# Interface chemistry of a minibinder against a minor tail protein

The site on this minor tail protein presents β-strands and flanking loops in which polar and nonpolar groups lie side by side. A binder must cover the nonpolar surface without crowding it, while replacing the hydrogen bonds that buried polar groups would otherwise make with water. All structures and outcomes here were computed, so each change in binding is a prediction rather than a measurement.

Target sequence: MAAGTWTLPAAARKMLLDGTFDLDSDTFKVALVTSSSNIGSSSTTWSGVTGEVANGNGYTTGGVSVTLTLTGTTSVAVSFATNPVWTASGSGITARTAVLYETSGNVLAYVLLDSTPADVSVSSGNTLTIDSDGTPSPIFTLA

Starting binder sequence: SDYDDMEYEYSDPKRGGKQIWRVRTPSGRSYIFVRPVYDADPDKPYTEEEREEMRRRIRAEIERREAAA

Computed backbone of the complex, before any changes:
């Protein structure tokens, strides 16, 4: 089994070009959604995304805050400054997709945690980390 | 040698190498690292040196978290 590739929905691509996103100034979060989510290439706003993982068991509604860094010159990479981490408790966390969004409401990107596809389950006391800090891989680049 | 005390389970190395890492510590705690594929040819394997560096980085992060717990 293998992790997915970050996908920018169609609306996000336009928003990157028209100044809606300010990647190094805007406030971002990464949320987790279940297999029942409608997240996909047509997604626009976080509020329109269904199937977020339930609050509790180490997951907080809305996900975790992240800061994005931009590096490079000829090819500019967008990465997490610090990778998002969840520590599961209680009944644990089960998720299908991670969603990176601006807290003003726009979805920037999403990724299948396991591109089989399959859910990733984390039992109490264990952690889940989404590793796109540029070492070795960023979230995406503009080249 | 310290990272030899951990159990490493990872997905198909052909998809940019170790894309999902499940690491079980001697204490019984599990850490799951999801590494989305980027720039990698899905069929290109990591070298042994690259794999060792990945293990080293994961070990260092786990040790940091274990010390904070």
């Amino acid at each position: 089994m293998a992790a997915g590739t970050w996908t920018l929905p169609a609306a996000a691509r336009k928003m990157l070009l028209d100044g809606t996103f300010d990647l190094d100034s805007d406030t971002f979060k990464v949320a987790l959604v279940t297999s029942s989510s409608n997240i996909g290439s047509s997604s626009t706003t976080w509020s329109g995304v269904t199937g977020e993982v339930a609050n509790g068991n180490g997951y907080t509604t809305g996900g975790v805050s992240v800061t994005l860094t931009l590096t490079g010159t000829t090819s500019v990479a967008v990465s997490f400054a610090t990778n998002p981490v969840w520590t599961a408790s209680g009944s644990g966390i089960t998720a299908r997709t991670a969603v990176l969004y601006e807290t003003s409401g726009n979805v920037l990107a999403y990724v299948l945690l396991d591109s089989t596809p399959a859910d990733v389950s984390v039992s109490s006391g264990n952690t889940l980390t989404i590793d796109s800090d540029g070492t070795p891989s960023p979230i995406f680049t503009l080249a | 040698s310290d990272y030899d005390d951990m159990e490493y389970e990872y997905s198909d190395p052909k998809r940019g190498g170790k894309q999902i890492w499940r690491v079980r510590t001697p204490s019984g705690r599990s850490y799951i690292f999801v590494r989305p594929v980027y720039d990698a040819d899905p069929d290109k394997p990591y070298t042994e040196e690259e794999r060792e560096e990945m293990r080293r980085r994961i070990r260092a992060e786990i040790e940091r978290r274990e010390a904070a717990a």

In the starting model, the third strand of the 69-residue binder paired with the target backbone at Thr127, Thr129 and Asp131. Each variant was made from and compared with the reference, the best design up to that point, which was initially the starting binder.

## 1. S30G and F33S

S30G removed the side chain of binder Ser30, which lay against target Asn126, and F33S removed a ring resting on target Thr129. Predicted binding was far weaker, and the binder could not be placed reliably. A more flexible strand and the loss of aromatic cover may both have contributed.

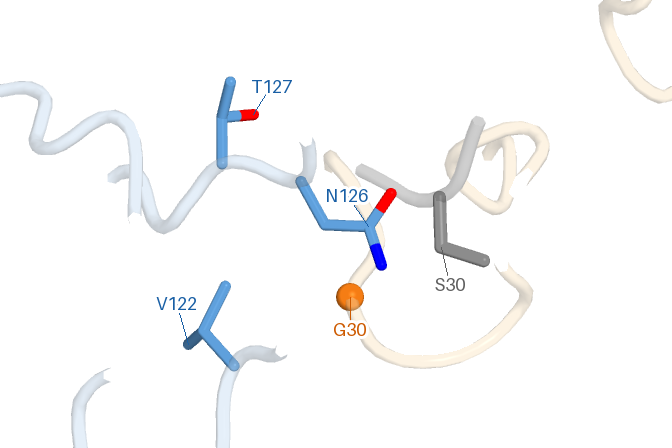
S30G, laid onto the earlier design's pose, with the old side chain in gray, the new residue in orange and target Val122, Asn126 and Thr127 in blue. Only one of the repeated predictions is pictured each time, with dashes for its possible hydrogen bonds; the text follows the consensus of the predictions, so the two can differ.

## 2. V34F

V34F enlarged binder Val34, which touched target Leu113 and made backbone hydrogen bonds with target Thr129 and Asp131. The variant scored far below the reference and gave no dependable binding mode. A rigid phenyl ring may be too large to fit while the strands remain paired.

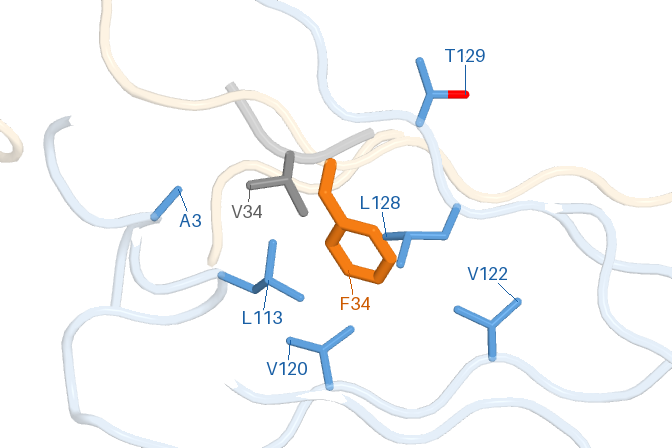
V34F with target Leu113, Val120, Val122 and Leu128.

## 3. P36Q

Binder Pro36, nestled against target Trp6, Val111 and Ile130, became glutamine through P36Q. The edit was predicted to be harmful. The new contacts were uncertain, but a flexible polar side chain probably suited this nonpolar patch less well than the compact proline ring.

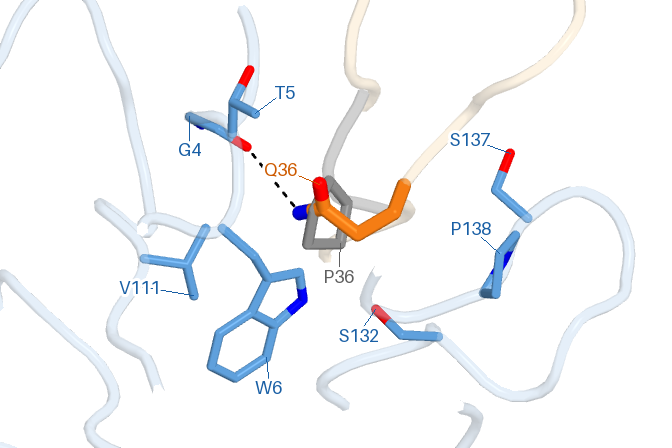
P36Q with target Thr5, Trp6, Val111 and Pro138.

## 4. I32R and R57I

I32R replaced binder Ile32, a paired strand residue touching target Leu128, while R57I replaced a helix arginine touching target Thr135. Predicted affinity decreased sharply, and the model settled on no clear pose. Burying a charge beside leucine was a plausible cause, although the edits were not separated.

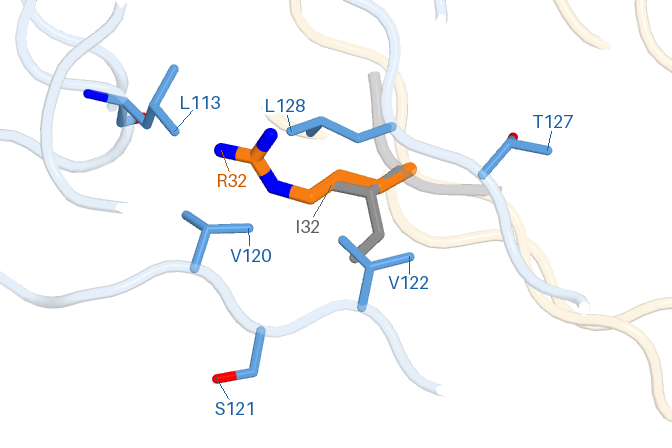
I32R, laid onto the earlier design's pose, with target Val120, Val122 and Leu128.

## 5. F33Y

F33Y added a hydroxyl to binder Phe33, whose ring covered target Thr129. Predicted binding was weaker, and the binder's placement became uncertain. The hydroxyl may have lacked either room or a hydrogen-bonding partner.

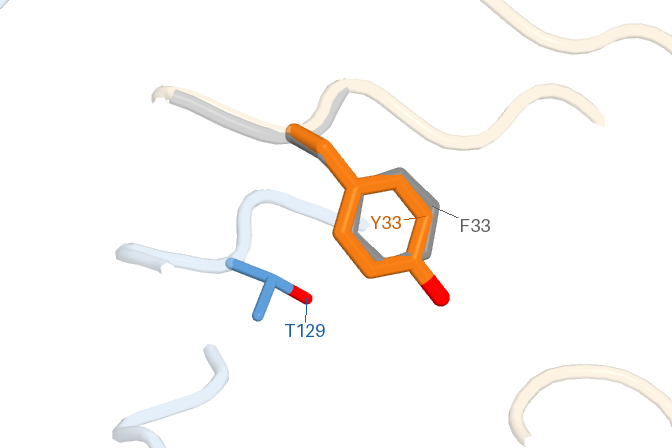
F33Y with target Thr129.

## 6. F33Y and V37L

F33Y again altered the ring over target Thr129, now with V37L at binder Val37, a loop residue whose backbone bonded to target Gly4. The pair was predicted to be very harmful and yielded no reliable complex. Because F33Y alone cost less, leucine probably added to the penalty, perhaps by disturbing the loop backbone.

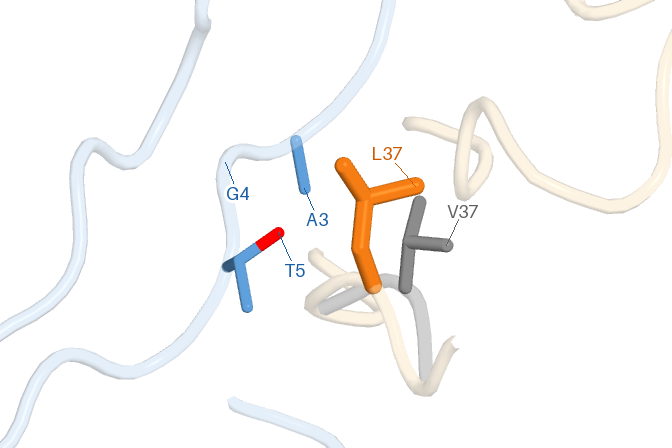
V37L with target Ala3, Gly4 and Thr5.

## 7. R29K and S30E

R29K changed binder Arg29, which only grazed target Gly125 and Asn126, and S30E changed the serine beside target Asn126. The modelled interface improved, and both edits entered the reference.

Binder Lys29 now rested on target Gly125, while binder Glu30 kept the serine's contacts, including its backbone bonds to target Asn126 and Thr127. Binder Ile32 also reached target Val122. This end of the strand seemed better seated, though neither edit could be credited alone.

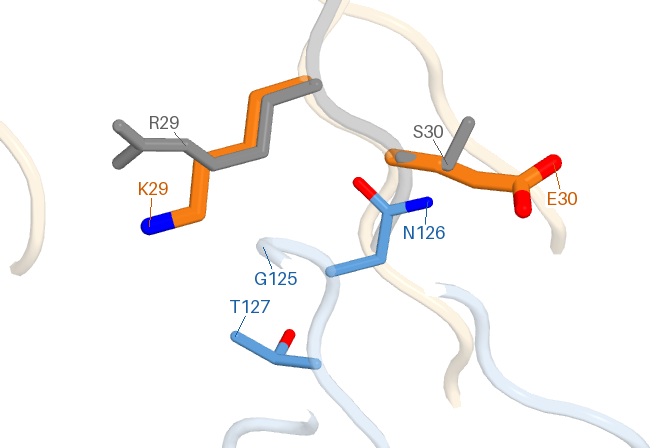
S30E and R29K with target Gly125, Asn126 and Thr127.

## 8. Y10W and V34P

Y10W enlarged binder Tyr10, which had no consistent target contact, and V34P replaced the valine paired with target Thr129 and Asp131. This variant scored far below the reference, with no trustworthy pose. Proline lacks the amide hydrogen used in strand pairing, a likely explanation, although an effect of tryptophan could not be excluded.

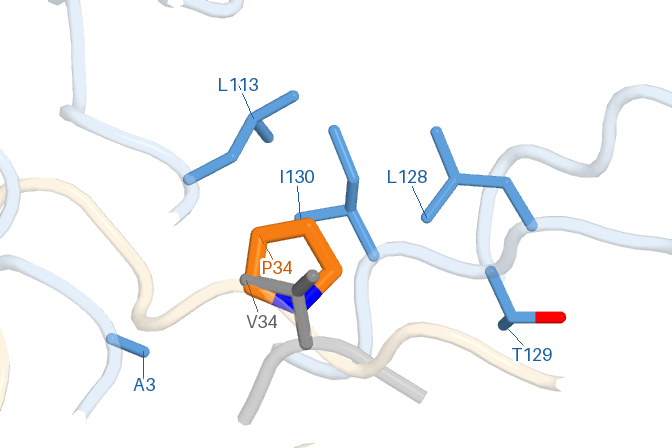
V34P, laid onto the earlier design's pose, with target Leu113, Thr129 and Ile130.

## 9. V34M

V34M put a longer, unbranched side chain in place of binder Val34, next to target Leu113. The modelled interface deteriorated greatly. Yet methionine kept the valine's contacts and also reached target Ala3, Val111 and Ile130, while binder Lys18 met target Ala2. These contacts did not explain the loss. Together with V34F, the result suggested a preference for a small, β-branched residue.

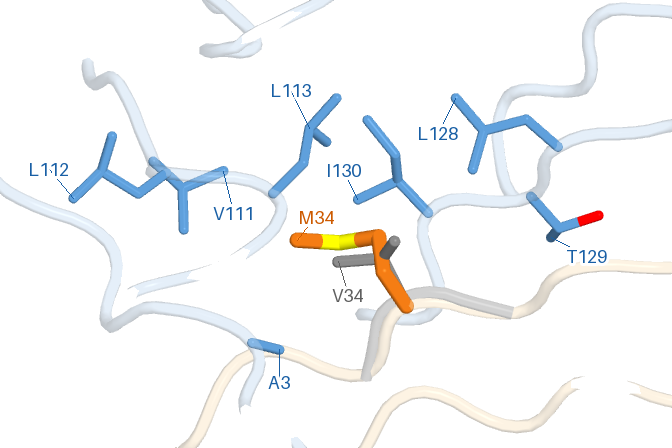
V34M with target Ala3, Val111, Leu113 and Ile130.

## 10. I32R and R65K

I32R replaced the isoleucine now touching target Val122 and Leu128. R65K shortened binder Arg65, which contacted target Val85 and hydrogen-bonded to target Thr129. Predicted binding was much weaker, and no clear arrangement emerged. Both variants containing I32R fared similarly, consistent with a nonpolar patch that excludes charge, but that edit was never tested alone.

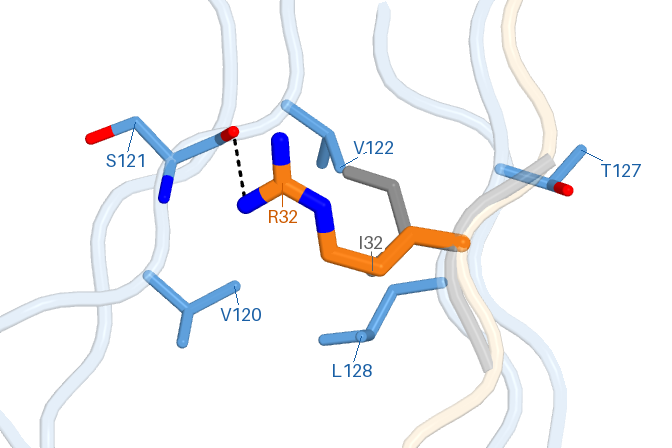
I32R with target Val120, Val122, Thr127 and Leu128.

## 11. K18V and R57P

K18V replaced binder Lys18, which touched target Ala3 and hydrogen-bonded to target Thr5. R57P replaced binder Arg57, by then hydrogen-bonded to target Thr135. Predicted affinity increased, and both edits were carried forward.

The pose shifted: binder Val18 met target Ser115, and binder Ile20 left target Ala3. Binder Pro57 still touched target Thr135, without the hydrogen bonds. Shorter side chains may have allowed a better overall fit, despite proline's tendency to disrupt helices, but their separate effects were unknown.

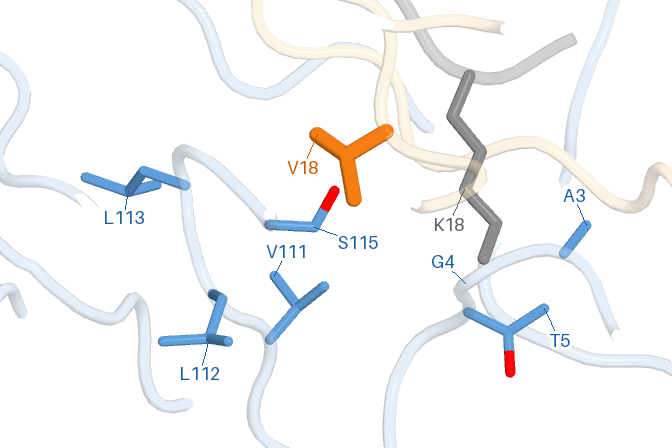
K18V with target Ala3, Thr5 and Ser115.

## 12. Y38L

Y38L exchanged binder Tyr38, a loop residue lying against target Thr5 and Pro138, for leucine. The edit was predicted to be helpful and joined the reference. Leucine retained only the contact with target Pro138. A smaller aliphatic group may have matched the proline ring without the need to accommodate a hydroxyl.

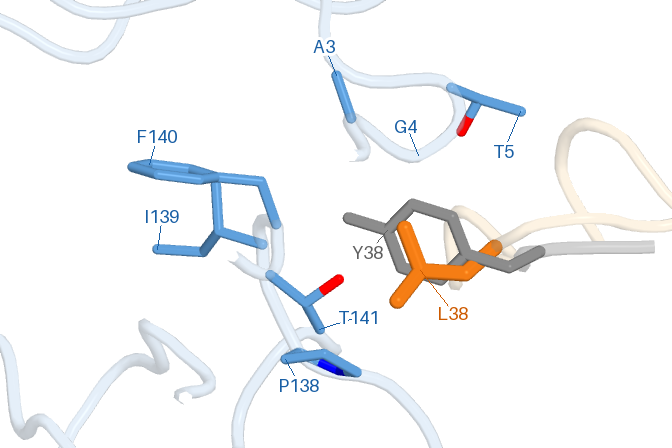
Y38L with target Thr5, Pro138 and Thr141.

## 13. I20Y and Y31N

I20Y changed binder Ile20, beside target Asp114, and Y31N removed the ring covering target Thr127. Predicted affinity decreased steeply. Binder Tyr20 reached target Met1, Ala2 and Val120, and binder Asn31 hydrogen-bonded to target Thr127, but binder Ile32 lost target Val122. Either the added bulk or asparagine's weak preference for strands could have loosened the fit.

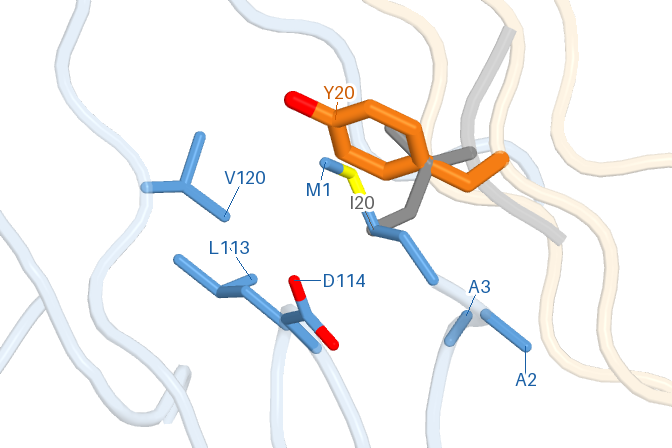
I20Y with target Met1, Ala2, Asp114 and Val120.

## 14. G17Q and R35H

G17Q added a side chain to binder Gly17, in marginal contact with target Thr5. R35H replaced binder Arg35, which formed a salt bridge with target Asp131 and touched target Pro136. The modelled interface deteriorated markedly.

Histidine kept both neighbours, but with a hydrogen bond in place of the salt bridge, and glutamine only brushed target Ser115. Binder Pro36 gained target Ile130, while binder Phe33 and Pro57 lost target Asp131 and Thr135, respectively. Lost charge pairing probably mattered, possibly alongside strain in the loop.

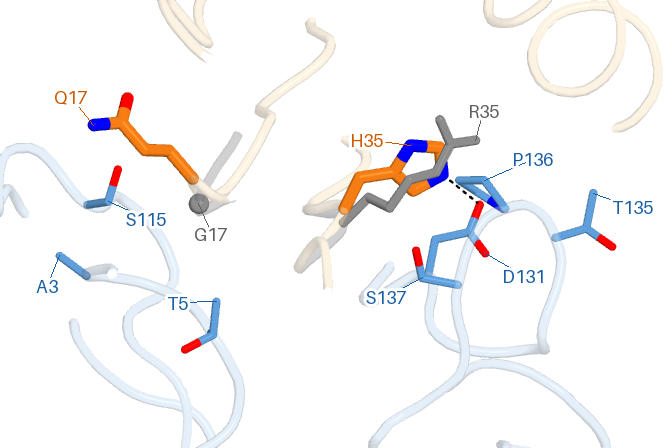
R35H and G17Q with target Thr5, Ser115, Asp131 and Pro136.

## 15. P36A

P36A trimmed binder Pro36, which sat against target Trp6 and Val111. The variant scored below the reference. Alanine made only glancing contacts, and binder Phe33 lost target Asp131. As with P36Q, the result suggested that proline supplied both a fitting nonpolar shape and a useful backbone restraint.

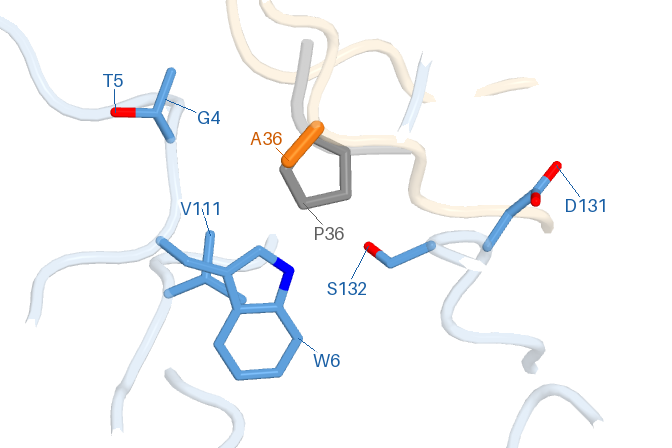
P36A with target Trp6, Val111 and Asp131.

## 16. R35Y and V37L

R35Y replaced the arginine paired with target Asp131, and V37L enlarged a valine that now only skimmed target Thr5 and Ser137. Predicted binding was weaker.

Tyrosine lay against target Asp131 and Pro136 without a salt bridge, and leucine remained peripheral. Binder Pro36, Leu38 and Met54 gained contacts with target Ile130, Ser137 and Pro136, respectively, while binder Phe33 and Pro57 lost target Asp131 and Thr135. The missing charge was again a plausible cause, though V37L may have contributed.

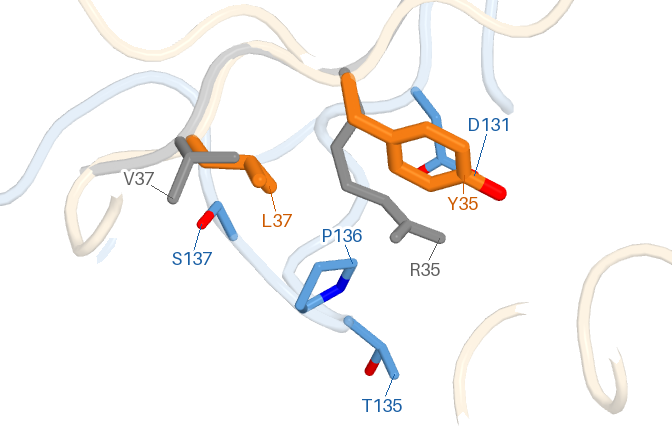
R35Y and V37L with target Asp131, Thr135, Pro136 and Ser137.

## 17. V18Y

V18Y placed an aromatic ring at binder Val18, which touched target Ser115. Predicted affinity decreased. Tyrosine instead contacted target Ala2 and Ala3, and binder Ser11 and Ile20 engaged target Met1. Meanwhile, binder Tyr31, Phe33 and Pro57 lost target Thr127, Asp131 and Thr135, respectively. The ring appeared to draw the binder toward the target's N-terminus at the expense of the main interface.

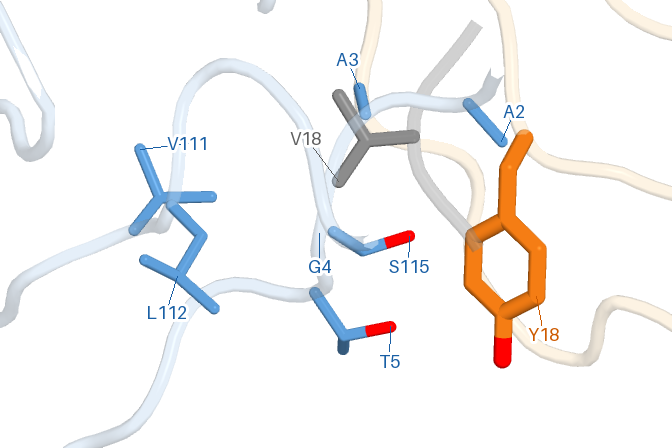
V18Y with target Ala2, Ala3 and Ser115.

## 18. G17A

G17A added a methyl group to binder Gly17, which scarcely reached target Thr5. This edit was predicted to be harmful. Alanine only grazed target Thr5 and Ser115, and binder Phe33 lost target Asp131. The local contacts offered little explanation, but the loop may favor a conformation most accessible to glycine.

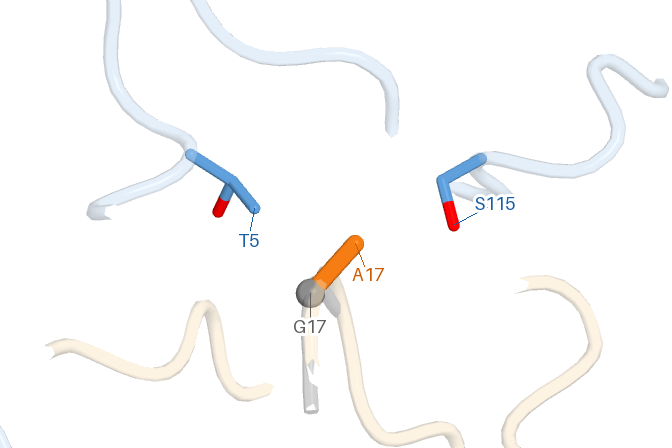
G17A with target Thr5 and Ser115.

## 19. K14P and P36A

K14P replaced binder Lys14, in contact with target Ser115, and P36A again removed the ring beside target Trp6 and Val111. The modelled interface deteriorated. Binder Pro14 had no lasting target contact, binder Ala36 lay against target Thr5, and binder Phe33 lost target Asp131. Since P36A alone was also unfavorable, the part played by K14P remained unclear.

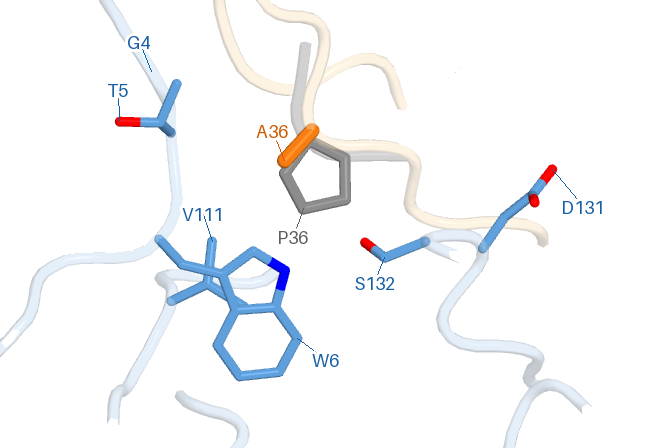
P36A with target Thr5, Trp6 and Val111.

## Final design

The best design was variant 12, carrying K18V, R29K, S30E, Y38L and R57P. Its predicted binding was far stronger than that of the starting binder, and its interface was modelled with confidence.

Final binder sequence: SDYDDMEYEYSDPKRGGVQIWRVRTPSGKEYIFVRPVLDADPDKPYTEEEREEMRRPIRAEIERREAAA

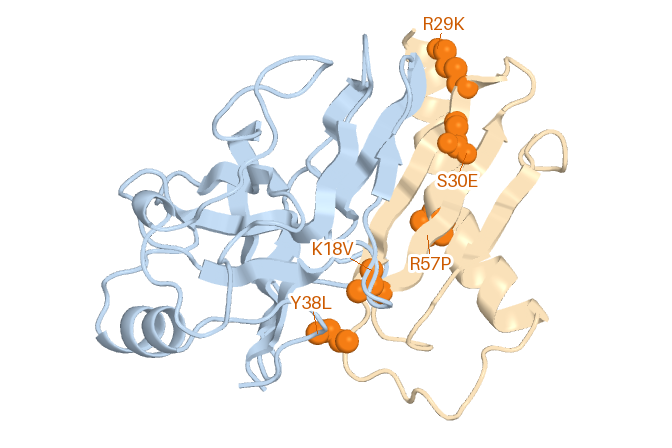
The whole final complex, with the target in pale blue, the binder in pale orange and side chains that differ from the start as orange spheres.

## What the target wants from a binder

The predictions favored a strand, spanning binder positions 30 to 34, that pairs with the target backbone at Thr127, Thr129 and Asp131. On one face, they favored β-branched nonpolar side chains: binder Ile32 against target Val120, Val122 and Leu128, and the compact binder Val34 against target Leu113. On the other face, binder Tyr31 and Phe33 laid aromatic rings over target Thr127 and Thr129, and binder Arg35 supplied a positive charge for target Asp131.

Beyond this stretch, the models preferred proline at binder position 36 against target Trp6 and Val111, leucine at 38 against target Pro138, valine over tyrosine at 18 beside target Ser115, and glycine at 17. Binder Lys29, Glu30 and Pro57 were favored only as parts of paired edits.

The predictions argued against larger residues at binder position 34, a hydroxyl on the ring at 33, and alanine or glutamine at 36. Less directly, they disfavored charge at 32, loss of charge at 35, and glycine or proline within the paired stretch. Extra contacts did not reliably raise predicted affinity, and side chains that fitted around the paired backbone generally fared better than those that simply reached farther.